Engineer: The target is preprotein translocase subunit SecB from Companilactobacillus: MNTEQNKSILEFTNPVLKRAIFQPNPKFDKKNSKNIKMNLKTSNSGIDTKLEYHSSDVVLTVTNISSDDSLSSNEDPFVLIVSMAARFRWPESTPKDVEESFVRTNAPSLLLSYIRPLVSNITGLSEFGIQNIPFIDFTNSIED

The starting antibody Fv, with its heavy chain (HC) and light chain (LC) each numbered sequentially, is: VH: DVQLQESGPSLVKPSQTLSLTCSVTGDSVSRGGWSWIRKFPGNRLEYMGYVSYFGFPYYNPSLKSRISITRDTSKNQYYLDLNSVTTEDTATYYCANEFFEYWGQGTLVTVSA VL: DIVLTQSPATLSVTPGNSVSLSCRASQSVDFYLHWYQQKSHESPRLLIKFFLLRDSGIPSRFSGSGSGTDFTLSINSVETEDFGMYFCQQDDSLPYTFGGGTKLEIK

This is the structural model for those sequences.
């Protein structure tokens, strides 16, 4: 079996890094350390129907910041923010519910596969130890 | 270092099209997203839209029927066209990169009969 | 559209004193809130990104705090070069929006 025989109808450009920030927290105290939680957010440019295919720019952002988080505390060893994007396209004949799944689920899952090794490498080179993003189910997330 | 410079007319008559050029140096227009922002009298800032890394535009819905943002990678420039202007379009127009880290110096455009 | 409301509109301060500027969002912008300074006849300059991170080269007297919908820019020991306009900006949701600004002026 080769890749041409099993090629998905969902195509994408090479993902690009839009933002990458890693900043150690100078106030961090190892005595107060806790498990680092990663938060994910997806966004998209809407569905472009002007061509013989449909397409969308999809962005996935991964960070250890939350909406309620305060990095003035000494509980977090660093700030990490990574955003990657790609343009995804699929046939115009694709059913609406399937195309919605492409943008909300498949595209973010694909982008996460590029962000995982980046986060692992960045944190693994730090004094704070490797952080690996677990398997994420985008089908149940309220995104965008 | 990345530098952005707006150019175009400083005076435009009502109902005409306002056309501005942003010249980019220190980076390639094809390697990023690029935005237009305007500041009205009274210091209100309005995001107008961008052209993405992938060459696709986004327009603020408040302007969608009147605005066009395009780029020319061979000239390392991107452009704003705003159709059917009125005196309410009088503002200082800025080009900037996608996340507003680098701004042009701004150009005042007055719409007056 | 997400509306960002800045207060006060004008803030008069004697150099050496400290001030706080408020930005409130009409809905949560998560951590996607940024602060800009614009002096007379200049372009906006990024000060604070992601509500709490100083941009490169920004003096430590500038700091940011907040959560979700309520954000504060603090300036400890205001210097004469700090007078001008301050704007908050969100990039959580398109279209991106700016606050109405706070003018920081000498008392």
């Amino acid at each position: 079996m080769n890749t041409e025989q099993n090629k998905s109808i969902l195509e994408f450009t090479n993902p690009v890094l839009k933002r990458a920030i890693f900043q150690p927290n100078p106030k961090f105290d190892k005595k107060n350390s806790k498990n680092i939680k990663m938060n994910l957010k997806t966004s998209n440019s809407g569905i472009d129907t002007k061509l013989e295919y449909h397409s969308s720019d999809v962005v996935l952002t991964v960070t250890n910041i939350s909406s309620d988080d305060s990095l003035s505390s000494n509980e977090d060893p660093f700030v990490l923010i990574v955003s990657m994007a790609a343009r995804f396209r699929w046939p115009e004949s694709t059913p609406k519910d399937v195309e919605e799944s492409f943008v909300r689920t498949n595209a973010p899952s694909l982008l996460l596969s590029y962000i995982r090794p980046l986060v692992s490498n960045i944190t693994g080179l730090s004094e704070f130890g490797i952080q690996n993003i677990p398997f994420i189910d985008f089908t149940n997330s309220i995104e965008d | 270092d990345v530098q952005l410079q707006e150019s175009g007319p400083s005076l435009v008559k009502p109902s005409q099209t306002l056309s501005l050029t942003c010249s980019v140096t220190g980076d390639s227009v094809s390697r990023g997203g690029w935005s237009w922002i305007r500041k009205f009298p009274g210091n209100r800032l309005e995001y107008m839209g961008y052209v993405s890394y992938f060459g696709f535009p986004y327009y603020n819905p408040s302007l969608k029927s009147r605005i066009s943002i395009t780029r020319d990678t061979s000239k390392n420039q991107y452009y704003l066209d705003l159709n059917s202007v009125t005196t309410e379009d009088t503002a200082t127009y800025y080009c900037a990169n996608e996340f507003f880290e680098y701004w042009g110096q701004g150009t005042l455009v007055t719409v007056s009969a | 559209d997400i509306v960002l409301t800045q207060s006060p509109a004008t803030l008069s301060v004697t150099p050496g004193n400290s001030v706080s500027l408020s930005c409130r969002a009409s809905q949560s912008v998560d951590f996607y809130l940024h602060w800009y300074q614009q002096k007379s006849h200049e372009s906006p300059r990024l000060l604070i990104k992601f509500f709490l991170l100083r941009d490169s080269g920004i003096p430590s007297r500038f700091s940011g705090s907040g959560s979700g919908t309520d954000f504060t820019l603090s300036i400890n020991s205001v210097e004469t070069e700090d007078f001008g306009m301050y704007f908050c900006q969100q990039d959580d949701s398109l279209p991106y929006t700016f606050g109405g600004g706070t003018k920081l002026e000498i008392k």

Analyst: Every structure and every effect on binding here is computed, and none is measured.

Engineer: The first trial is HC S52V, in CDR-H2, where the serine hydrogen-bonds to target D57. Would it tighten or loosen the grip on the target?

Analyst: Loosen it greatly, the prediction says. The variant has no reliable placement on the target, so its contacts are unknown. Valine cannot donate a side-chain hydrogen bond and may leave D57's carboxylate beside a nonpolar group. The starting design stays as the template, meaning the best design so far.

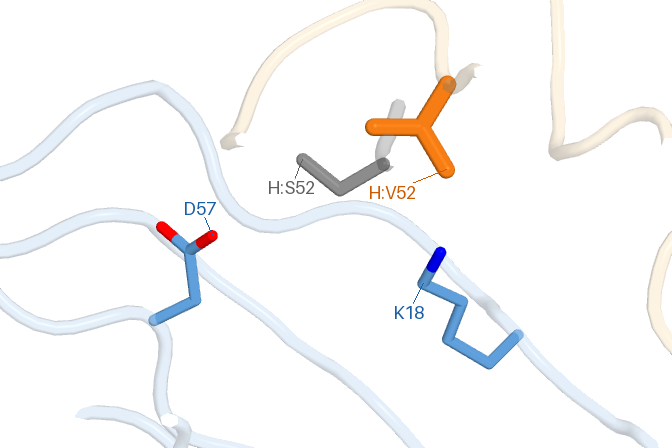
HC S52V near target K18 and D57, with the old side chain gray, the new one orange and target residues blue. Here and below, any dashes link polar atoms that lie close in one sampled model; some don't hold up in repeat predictions, and the text doesn't count them.

Engineer: In CDR-L2, LC F51 only grazes target I65 and D69, while LC L52 rests against target L71. Suppose I claim that LC F51W+L52Y binds better than the template. Agree or disagree?

Analyst: Disagree; predicted binding is about equal. Both new rings lie against target I65, and LC position 52 no longer meets L71. This may simply trade one hydrophobic contact for another. Neither replacement is kept.

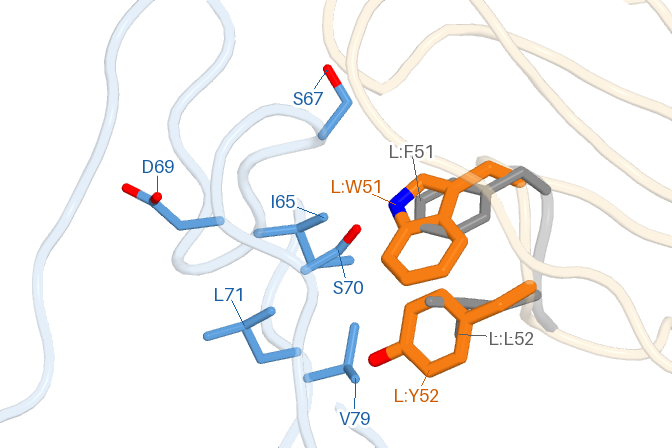
LC F51W+L52Y with target I65, D69 and L71.

Engineer: In CDR-L3, LC D91 forms a salt bridge with target R19, and LC Y96 has no lasting target contact. Is LC D91E+Y96L enhancing, neutral or detrimental for affinity?

Analyst: Enhancing, as modelled, and the pair enters the template. LC E91 keeps the bridge to R19, while LC L96 also stays off the target. Glutamate's extra methylene might reach the arginine more comfortably, or leucine might help the loop settle. The contacts themselves don't explain the gain, and neither replacement can be credited alone.

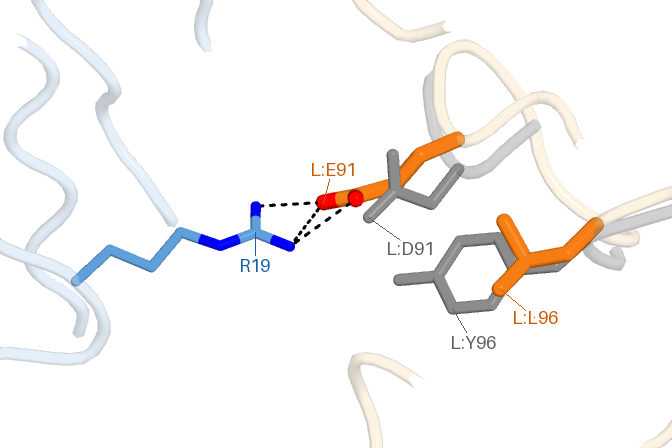
LC D91E+Y96L with target R19.

Engineer: HC E98, in CDR-H3, makes a salt bridge with target K18. LC L53, in CDR-L2, leans on target V79. What's HC E98Q+LC L53M likely to do to binding?

Analyst: Diminish it, by the prediction, so the template stands. HC Q98 still hydrogen-bonds to K18, and LC M53 touches target Q23 as well as V79. A neutral amide cannot balance lysine's charge as a carboxylate does. That makes the lost salt bridge a plausible cause, though the methionine could contribute.

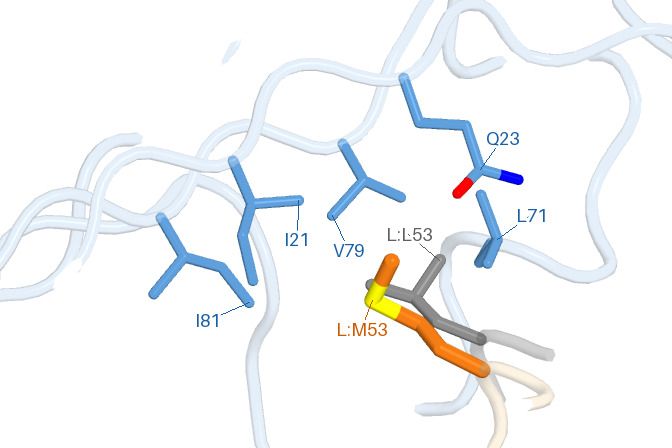
LC L53M with target I21, Q23 and V79.

Engineer: HC Y53, in CDR-H2, lies against target V16. LC F50, in CDR-L2, covers target R19, I21 and I81. Could HC Y53R+LC F50Y weaken the interaction?

Analyst: Yes, it is predicted to weaken it severely, and both replacements are dropped. HC R53 still meets V16, and LC Y50 keeps the old neighbors while adding a hydrogen bond to R19. No lost contact accounts for the result. Perhaps the arginine is unwelcome on a face bearing target K18 and R87, or the new hydroxyl is costly to bury near the isoleucines.

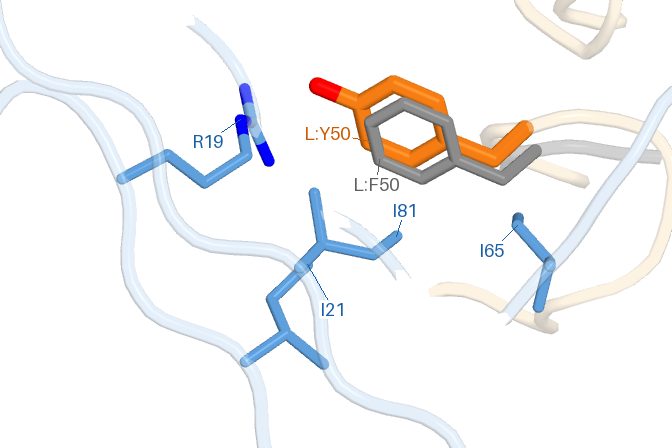
LC F50Y with target R19, I21 and I81.

Engineer: HC F56, in CDR-H2, sets its ring against target R87. Gain, loss or no change from HC F56Q?

Analyst: No real change is expected. The glutamine hydrogen-bonds to R87, and elsewhere LC L53 picks up target Q23. Arginine can interact with either a ring or a polar oxygen, and here the exchange seems roughly even. The template keeps its phenylalanine.

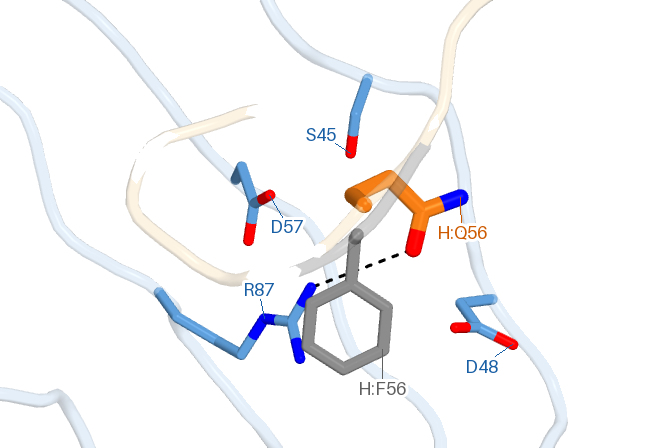
HC F56Q with target D57 and R87.

Engineer: HC F54, also in CDR-H2, nestles among target T13, D57, A85, A86 and R87, and LC L53 sits on target V79. Would HC F54W+LC L53F tighten or loosen the grip?

Analyst: Loosen it, in the model, so neither is adopted. HC W54 retains those neighbors, reaches target V16 and hydrogen-bonds to T13. LC F53 adds target L71 to V79. One or both larger side chains may fit with strain, but this trial cannot say which. Touching more of the target need not mean fitting it better.

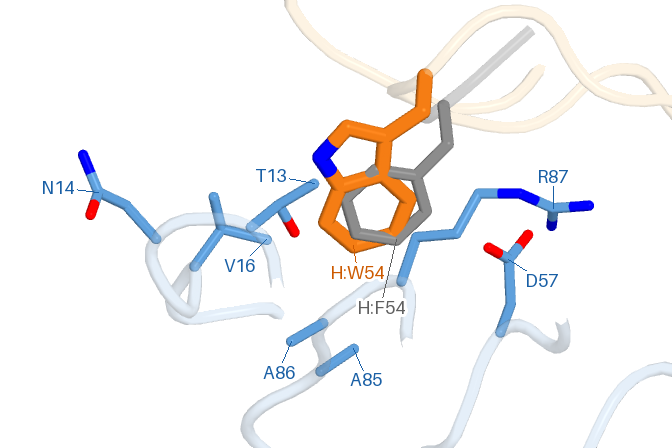
HC F54W with target T13, V16, D57, A85, A86 and R87.

Engineer: Take HC S52, bonded to target D57, together with HC F56, lying on target R87. My claim is that HC S52N+F56S is a better binder than the template. Agree or disagree?

Analyst: Agree, it is predicted to bind better, and both replacements join the template. HC N52 preserves the hydrogen bond to D57, which valine could not offer. HC S56 bonds to both D57 and R87. A hydroxyl can donate to a carboxylate and accept from an arginine, so this small polar network plausibly suits the charged patch. The gain belongs to the pair, since neither is tried alone.

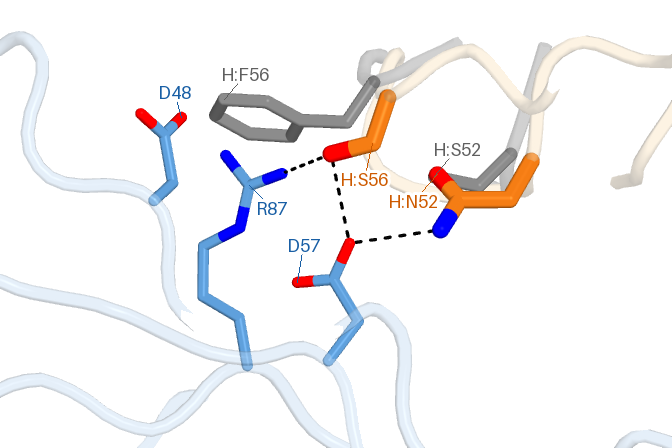
HC S52N+F56S with target D57 and R87.

Engineer: LC F31, in CDR-L1, contacts target T63 and I65. How would you classify LC F31I: enhancing, neutral or detrimental?

Analyst: Enhancing for predicted affinity, and it goes into the template. LC I31 keeps T63 and I65 and also reaches target S66 and I81, while neighboring LC D30 gains a hydrogen bond to S66. This is a lone replacement, so the credit is clear. The compact, branched side chain probably fits among the target's isoleucines better than a flat ring, letting the two loops draw closer.

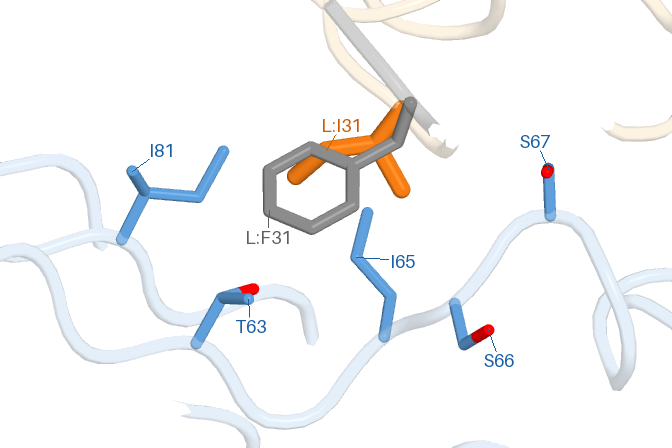
LC F31I with target T63, I65, S66 and I81.

Engineer: HC F99, in CDR-H3, rests along target K18 and R19, and LC L53 still touches target V79. What would HC F99Y+LC L53M likely do to binding?

Analyst: Likely nothing; the prediction is about level, and the template is unchanged. HC Y99 keeps R19 but loses K18. LC M53 spreads across target I21, Q23 and V79, and LC F51 gains target S66. These shifts may offset each other. Methionine being tolerated here also points toward HC E98Q as the cause of the earlier loss, though it doesn't prove it.

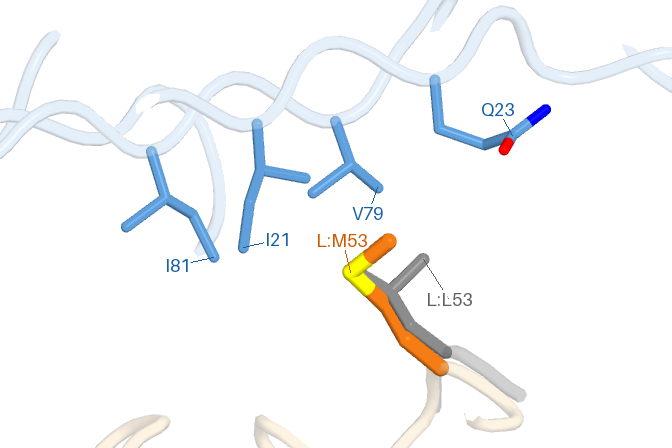
LC L53M with target I21, Q23, V79 and I81.

Engineer: HC Y53 still lies against target V16. Could HC Y53I weaken the interaction?

Analyst: Unlikely; modelled binding stays similar. The isoleucine only brushes V16, which suggests that the tyrosine's contact contributes little. With nothing gained, tyrosine remains.

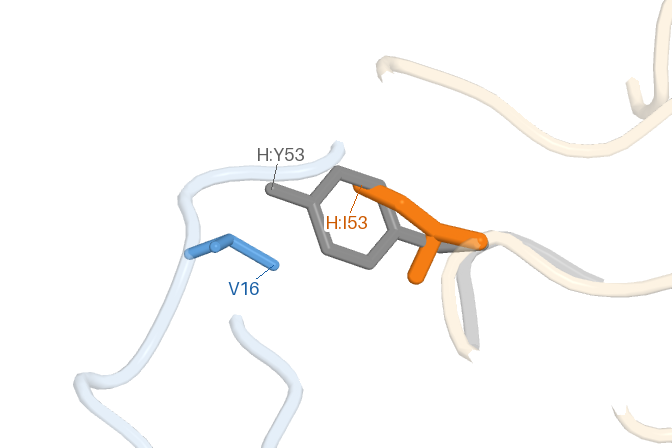
HC Y53I with target V16.

Engineer: Now combine that position, where HC Y53 meets target V16, with HC S56, which bonds to target D57 and R87. Gain, loss or no change from HC Y53F+S56Q?

Analyst: Essentially no change in the prediction, and the pair is not kept. HC F53 holds the V16 contact without the hydroxyl. HC Q56 makes only glancing contact with target S45, D48, D57 and R87. The serine's hydrogen bonds vanish without an evident penalty, so they may be dispensable with HC N52 present, unless the phenylalanine compensates.

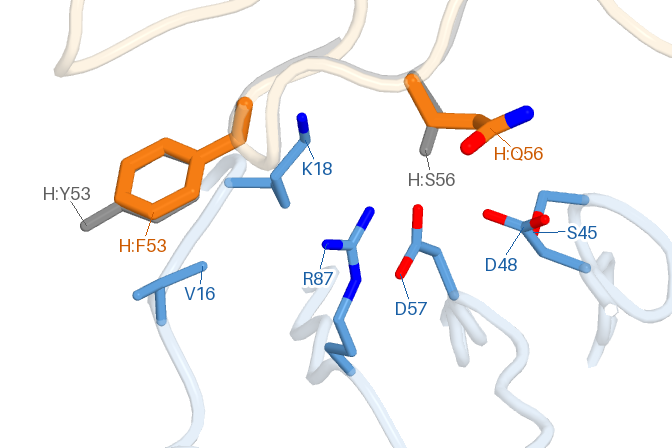
HC Y53F+S56Q with target V16, D57 and R87.

Engineer: Would HC Y53V, putting a small branched side chain where the ring meets target V16, tighten or loosen the grip?

Analyst: Neither, going by the prediction. The valine has no persistent contact with the target, which strengthens the inference that this position carries little of the interface. The template stays as it is.

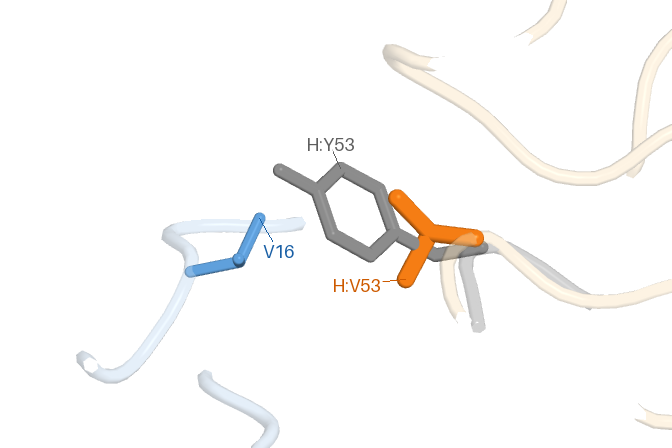
HC Y53V with target V16.

Engineer: LC Y32, in CDR-L1, lies along target K41, and HC Y53 is on target V16. I claim that HC Y53V+LC Y32W binds better than the template. Agree or disagree?

Analyst: Disagree; it is computed to be about equal. HC V53 hardly reaches V16, while LC W32 keeps K41 and extends to target T61. Since the valine alone is neutral, tryptophan appears to be accommodated without adding much. Neither is carried forward.

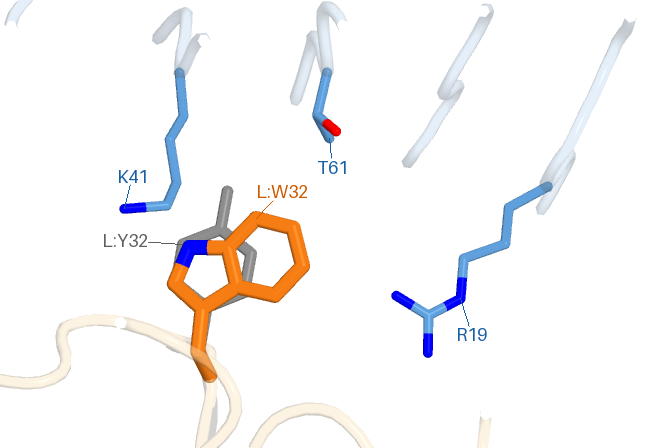
LC Y32W with target K41 and T61.

Engineer: Which design comes out best overall?

Analyst: The template carrying HC S52N+F56S and LC F31I+D91E+Y96L. It is predicted to bind far better than the start, with a confidently modelled interface. Its sequence is: VH: DVQLQESGPSLVKPSQTLSLTCSVTGDSVSRGGWSWIRKFPGNRLEYMGYVNYFGSPYYNPSLKSRISITRDTSKNQYYLDLNSVTTEDTATYYCANEFFEYWGQGTLVTVSA VL: DIVLTQSPATLSVTPGNSVSLSCRASQSVDIYLHWYQQKSHESPRLLIKFFLLRDSGIPSRFSGSGSGTDFTLSINSVETEDFGMYFCQQEDSLPLTFGGGTKLEIK

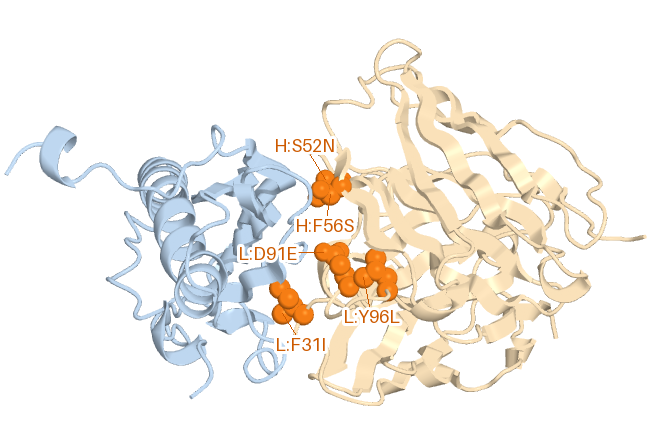
The whole final complex, with the target pale blue, the binder pale orange and side chains that differ from the start as orange spheres.

Engineer: What does this target want from a binder?

Analyst: The predictions favor matching the charged residues on its strands. That means a hydrogen-bond donor at HC 52 for target D57, best as asparagine paired with serine at HC 56. Acidic side chains at HC 98, LC 91 and LC 92 meet target K18, R19 and K41, respectively, although LC 92 is never varied. Glutamate at LC 91 is favored together with leucine at LC 96.

For packing, they favor isoleucine at LC 31, near target I65 and I81, with LC D30 bonding to the loop at target S66 and S67. Phenylalanine is worth retaining at HC 54, against target A85 to R87, and at LC 50, over target R19, I21 and I81. HC 53 accepts several uncharged side chains, and larger rings at LC 32, 51 and 52 bring no evident benefit.

The clearest thing to avoid is valine at HC 52, with no side-chain donor for target D57. The predictions also disfavor neutralizing HC E98, enlarging HC 54 and LC 53, and putting arginine at HC 53 with tyrosine at LC 50, though each of those warnings rests on paired replacements.